# Recognizing an acidic and hydrophobic surface on a response regulator

A surface that sets carboxylates beside nonpolar side chains poses a double problem: a partner must cover the oily groups while leaving the charges solvated or paired. The target here, a response regulator receiver protein from Dyadobacter, presents such a surface to a 79-residue minibinder.

Target sequence: MSPLSPLRILLADDDDDDTFLFREALAQVQLATELSVAGNGVELIRILKDTSAKPDIIFLDMNMPVKNGLECLEEIRSTAGYEQIPVVILSTSVAQYLWESAYRNGANLYIQKPTSFNGLIEILKKCLLKQAEPAEPEGLEQFLIIN

Starting binder: PVEQVRELVEYLLARGVSRAAIGRALVDLLFRLRREARRRNGGPDPADDMALLRGAFPLFRTEEERRAFLDALFRYKRQ

The target's D15, D16, D17 and D18 form an acidic run next to the nonpolar F20, L21, F117 and L120. The binder faces them with helices 3 and 4. All structures and binding outcomes below are computed, and none has been measured.

## 1. R67E and F74W

With R67E and F74W, predicted affinity increases over the starting design. The binder's W74 keeps most of phenylalanine's packing, including target L21, F117 and L120, and adds hydrogen bonds to the backbone of target P114 and S116. Binder D71 also gains a backbone hydrogen bond to target F117. Position 67, meanwhile, gives up its hydrogen bond to target Q28 and its contact with F117. The edits are not tested separately, and both carry forward.

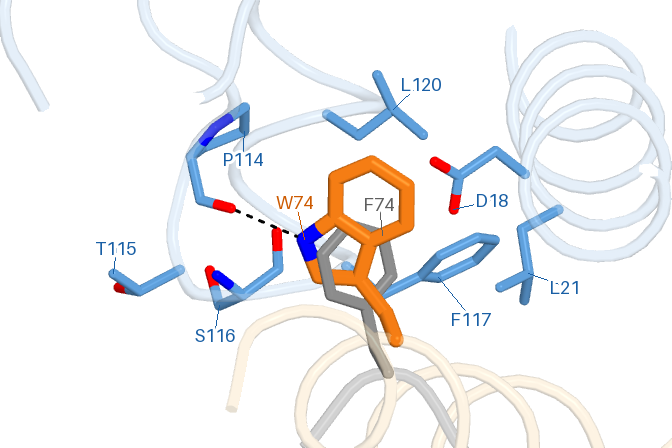
F74W among target L21, P114, S116, F117 and L120, with the old side chain gray, the new one orange and target residues blue. Only one of the repeated predictions is pictured each time, with dashes for its possible hydrogen bonds; a bond that most other predictions lack is treated as absent in the text.

## 2. E67Y and D71L

The candidate carrying E67Y and D71L scores far below the best design so far, and the model cannot place it reliably. Leucine's side chain cannot reproduce the hydrogen bond from binder D71 to the backbone of target F117, which may contribute.

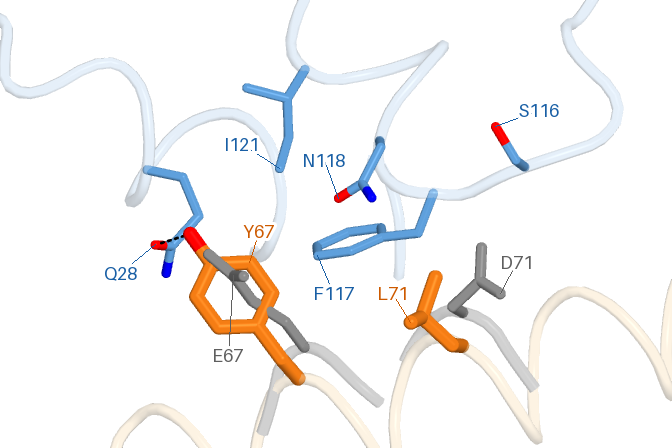
D71L and E67Y near target Q28, S116, F117 and N118.

## 3. E67R and K77T

Combining E67R with K77T is predicted to weaken binding greatly, and no dependable bound arrangement emerges. Binder K77 forms salt bridges with target D15 and D17, which a short, neutral threonine cannot do. Since the starting design accommodates R67, suspicion falls mainly on K77T.

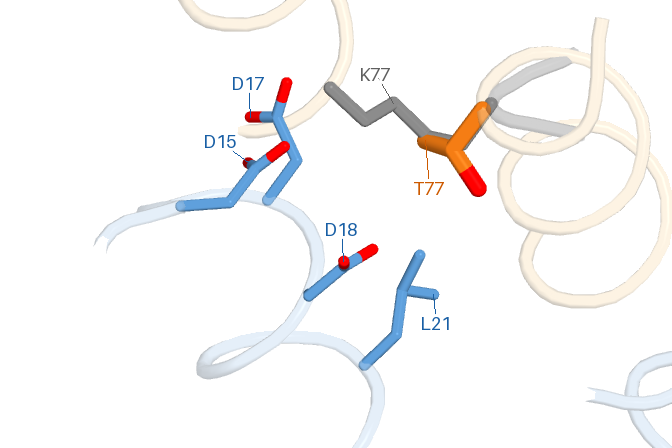
K77T beside target D15, D17, D18 and L21.

## 4. D71R and R75E

D71R with R75E underperforms in silico. The binder's R71 only grazes target F117, losing the backbone hydrogen bond, and E75 trades packing against target S116 for marginal contact. Swapping these charges seems to loosen helix 4's hold on this edge of the site.

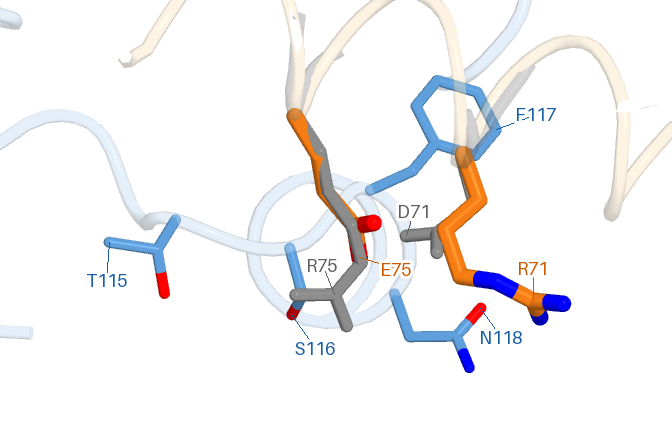
D71R and R75E alongside target T115, S116, F117 and N118.

## 5. R54I and F57S

After R54I and F57S, the binder is far less likely to bind, by the model, and its placement is uncertain. In the best design so far, both helix 3 residues rest on target F20, while R54 pairs with target D17 and F57 contacts target E24. The smaller replacements probably leave too much of this surface uncovered.

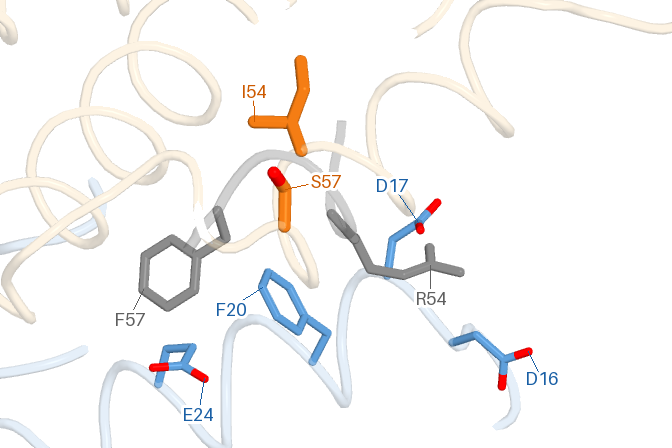
R54I and F57S, laid onto the earlier design's pose, with target D16, D17, F20 and E24.

## 6. K77N

Predicted affinity decreases with K77N alone. Asparagine makes hydrogen bonds to target D15 and D18, replacing lysine's salt bridges to D15 and D17. This single edit suggests that polarity is not enough here, and that the acidic cluster prefers a long, positively charged partner.

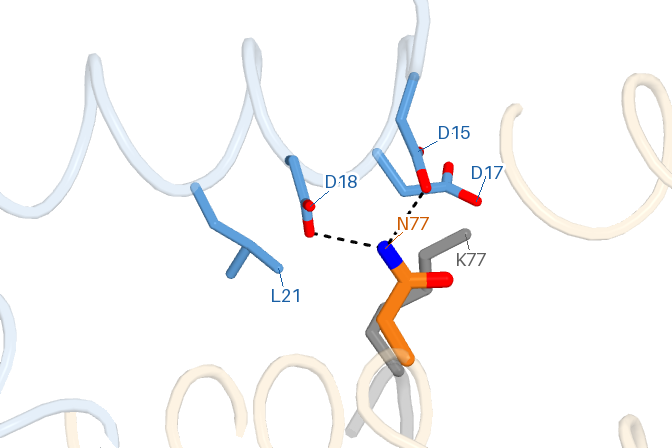
K77N facing target D15, D17 and D18.

## 7. R34M and A47E

The pair R34M and A47E scores below the best design so far. Neither original residue contacts the target consistently, nor does M34. The binder's E47, however, brings a carboxylate near target D16, so repulsion is a plausible cost, as is removing a positive charge from the partner of an acidic site.

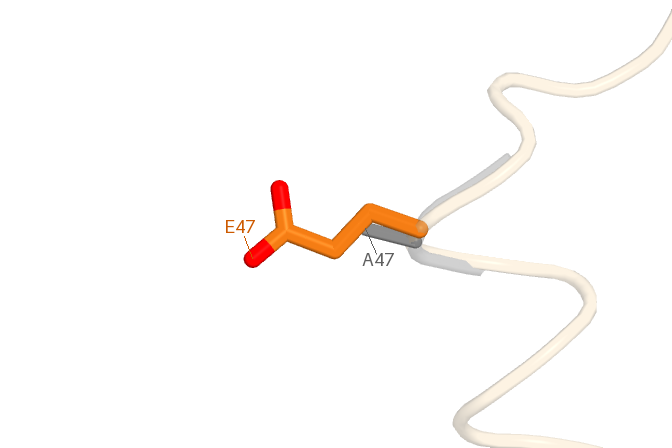
A47E, with no target residue close enough to be drawn.

## 8. E67Y and R78D

Together, E67Y and R78D are predicted to weaken binding. Binder Y67 lies against target F117 and N118, but D78 loses arginine's salt bridge to target D18, and binder K77 shifts from target D17 to D18. An added acid may be unwelcome near these aspartates. That Y67 fits into a modeled complex here also points toward D71L as the larger problem in candidate 2.

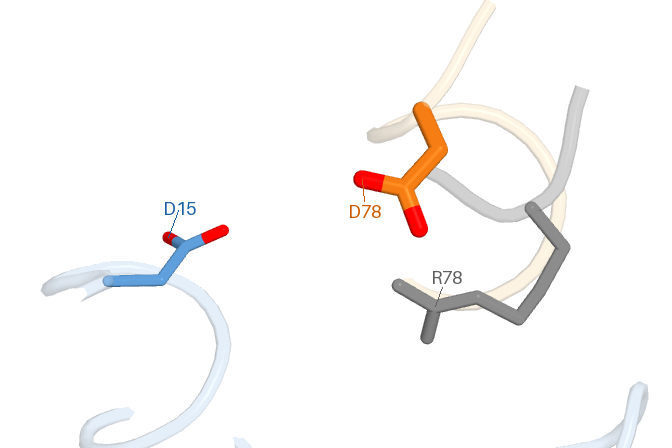
R78D with target D15, the old binder laid onto the new pose.

## 9. I22V

The I22V candidate outperforms the best design so far in silico. This helix 2 position has no persistent target contact with either side chain, so the interface does not explain the gain. V22 carries forward with E67 and W74.

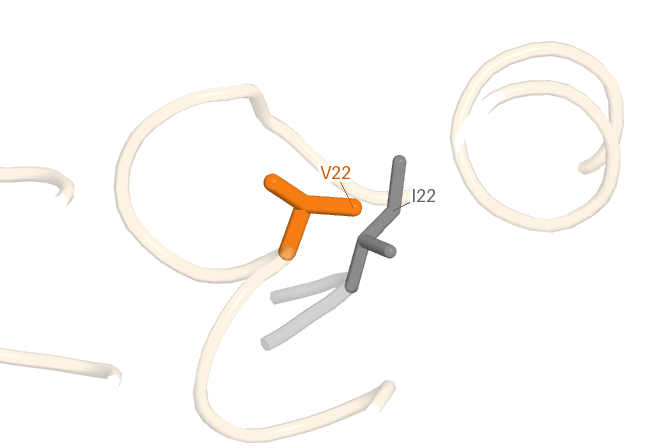
I22V, with no target residue near enough to appear.

## 10. M50R and L70Q

With M50R and L70Q, predicted affinity decreases sharply, and the model settles on no convincing complex. Binder M50 normally touches target D17, while L70 nestles among target F20, L21, E24 and F117. Burying an amide in that largely nonpolar setting is probably costly, although arginine's share cannot be separated.

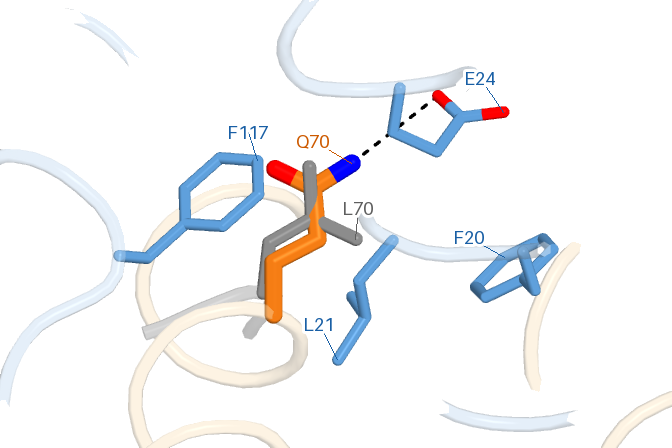
L70Q amid target F20, L21, E24 and F117.

## 11. M50H and L73Y

M50H plus L73Y underperforms by a wide margin in silico. Both new side chains hydrogen-bond to target D17, and tyrosine extends leucine's contact with target L21 to D17 and F20. These added contacts do not explain the loss, though stripping water from the polar groups may cost more than the new bonds repay.

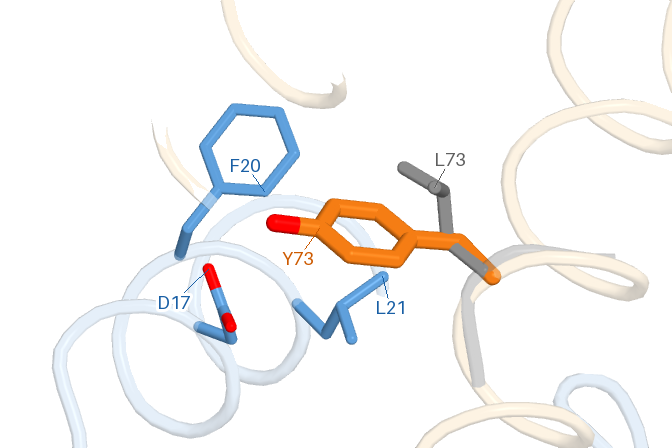
L73Y next to target D17, F20 and L21.

## 12. L70F and L73I

L70F and L73I leave the candidate much less likely to bind, by the model. Both positions keep their target partners, but binder F57 loses contact with target F20 and E24. The bulkier ring or the differently branched isoleucine may disturb neighboring packing, which suggests that shape matters alongside hydrophobicity.

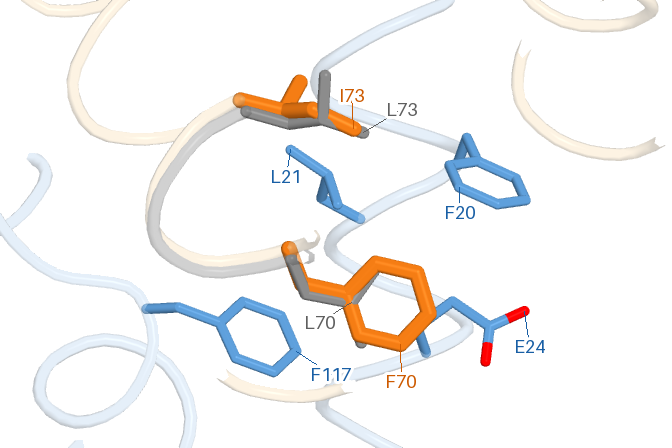
L70F and L73I against target F20, L21, E24 and F117.

## 13. P58A and E67L

Predicted affinity increases greatly with P58A and E67L. Where glutamate only skims target Q28, leucine packs against both Q28 and F117, extending the nonpolar interface. Binder position 58 stays clear of the target, but replacing proline may regularize helix 3. Elsewhere, binder R34 takes over the salt bridge to target D17 from R54, and binder M50 moves onto target D16 and F20. Either edit could drive the gain, and both carry forward.

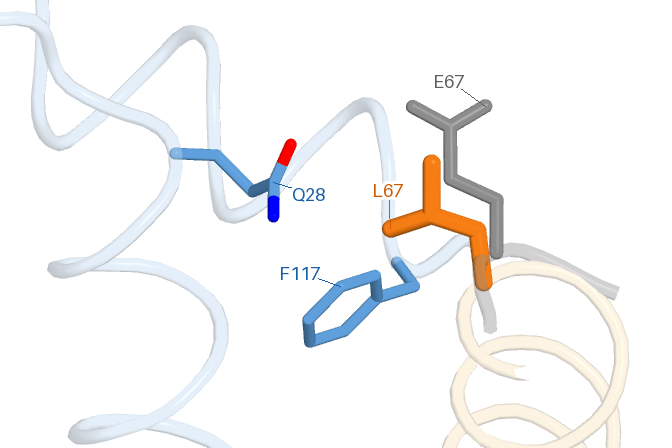
E67L beside target Q28 and F117.

## 14. R78V

R78V leaves predicted affinity essentially unchanged. Valine loses the salt bridge to target D18 but still touches target K113, without bringing a like charge near it. These effects may cancel, helped by a new hydrogen bond from binder R75 to the backbone of target T115. R78 is retained.

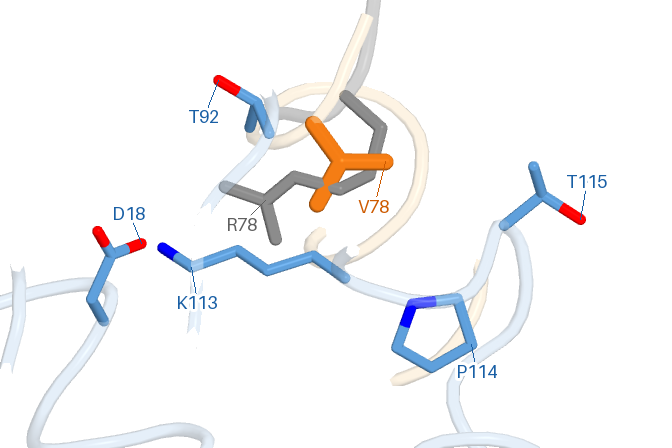
R78V near target D18, T92, K113 and T115.

## 15. R75W and R78Y

The candidate with R75W and R78Y scores below the best design so far. Binder Y78 hydrogen-bonds to target D18 and K113, but W75 loses arginine's packing on target S116. Binder W74 also loses its bond to the S116 backbone, and K77 exchanges target D17 for D18. These disturbances may outweigh tyrosine's additions.

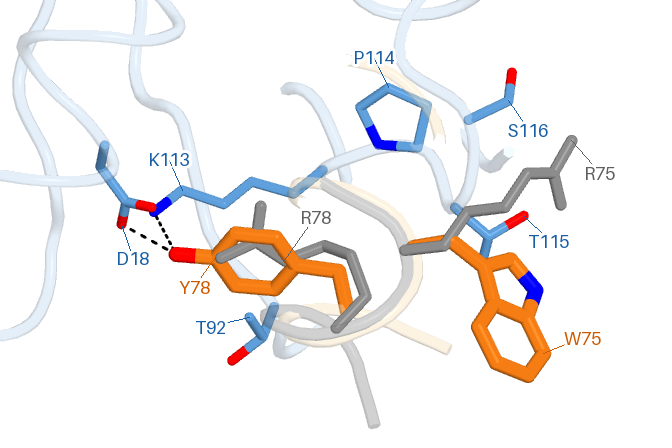
R78Y and R75W with target D18, K113, T115 and S116.

## 16. L53I and L73V

The edits L53I and L73V are predicted to weaken binding. Binder position 53 still meets target F20, and position 73 still meets target L21, so the contacts offer no clear cause. Both replacements are beta-branched, a shape that generally suits helices less well than leucine's.

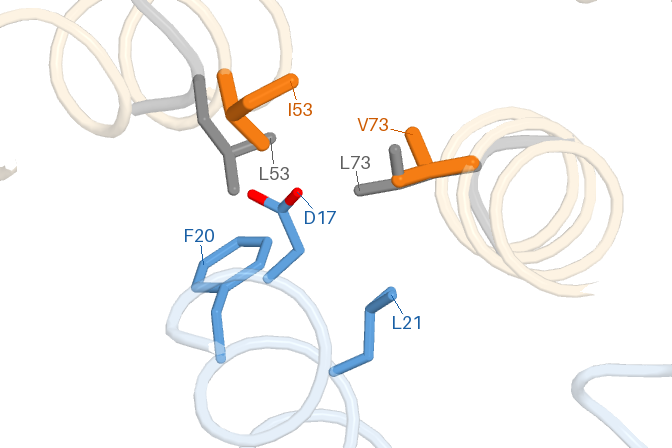
L53I and L73V opposite target D17, F20 and L21.

## 17. P46H and R54W

P46H with R54W scores about level with the best design so far. Two glancing contacts become closer ones: binder H46 hydrogen-bonds to target D16, and W54 rests on target F20. They bring no clear net benefit, and neither edit is kept.

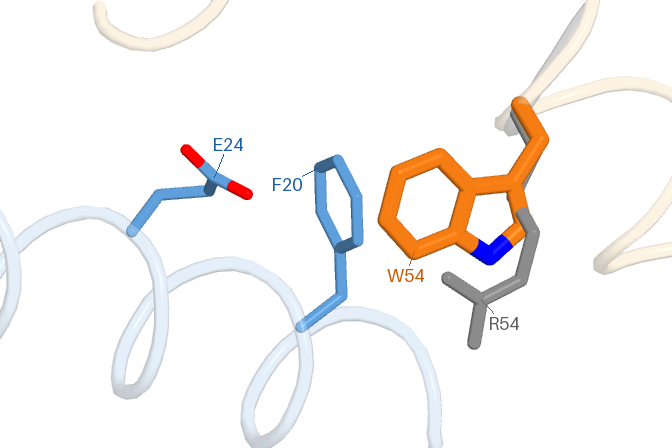
R54W near target F20 and E24.

## What this target wants from a binder

The best design overall is candidate 13, which differs from the start by I22V, P58A, R67L and F74W and is predicted to bind far more strongly.

Final binder: PVEQVRELVEYLLARGVSRAAVGRALVDLLFRLRREARRRNGGPDPADDMALLRGAFALFRTEEERLAFLDALWRYKRQ

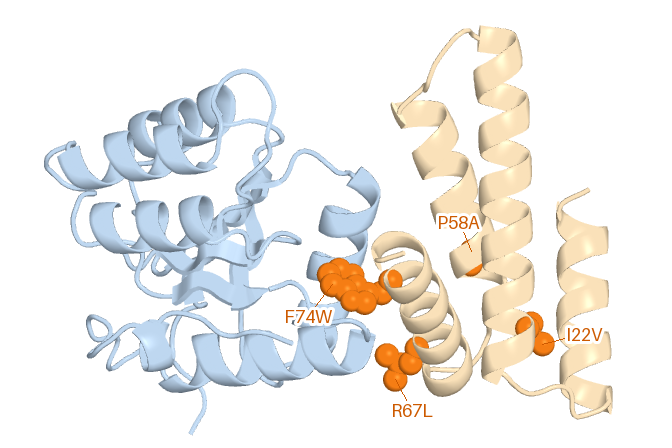
The final complex, with the target pale blue, the binder pale orange and side chains that differ from the start as orange spheres.

The predictions favor a closely fitted nonpolar center, with binder L53 and F57 on target F20, binder L70 and L73 on target L21, and binder L67 on target Q28 and F117. The binder's W74 combines broad packing with hydrogen bonds to the target backbone, and D71 adds another such bond. Opposite the acidic run, they favor positive charge, most clearly binder K77 at target D15 and D17, with binder R34 also reaching D17. Binder positions 54 and 78 tolerate some neutral replacements.

The modeled results argue against new acids near the target's aspartates, polar side chains at binder positions 57, 70 and 73, replacing D71, and reshaping the central leucines, though most of this evidence comes from paired edits. Extra hydrogen bonds alone do not ensure higher predicted affinity.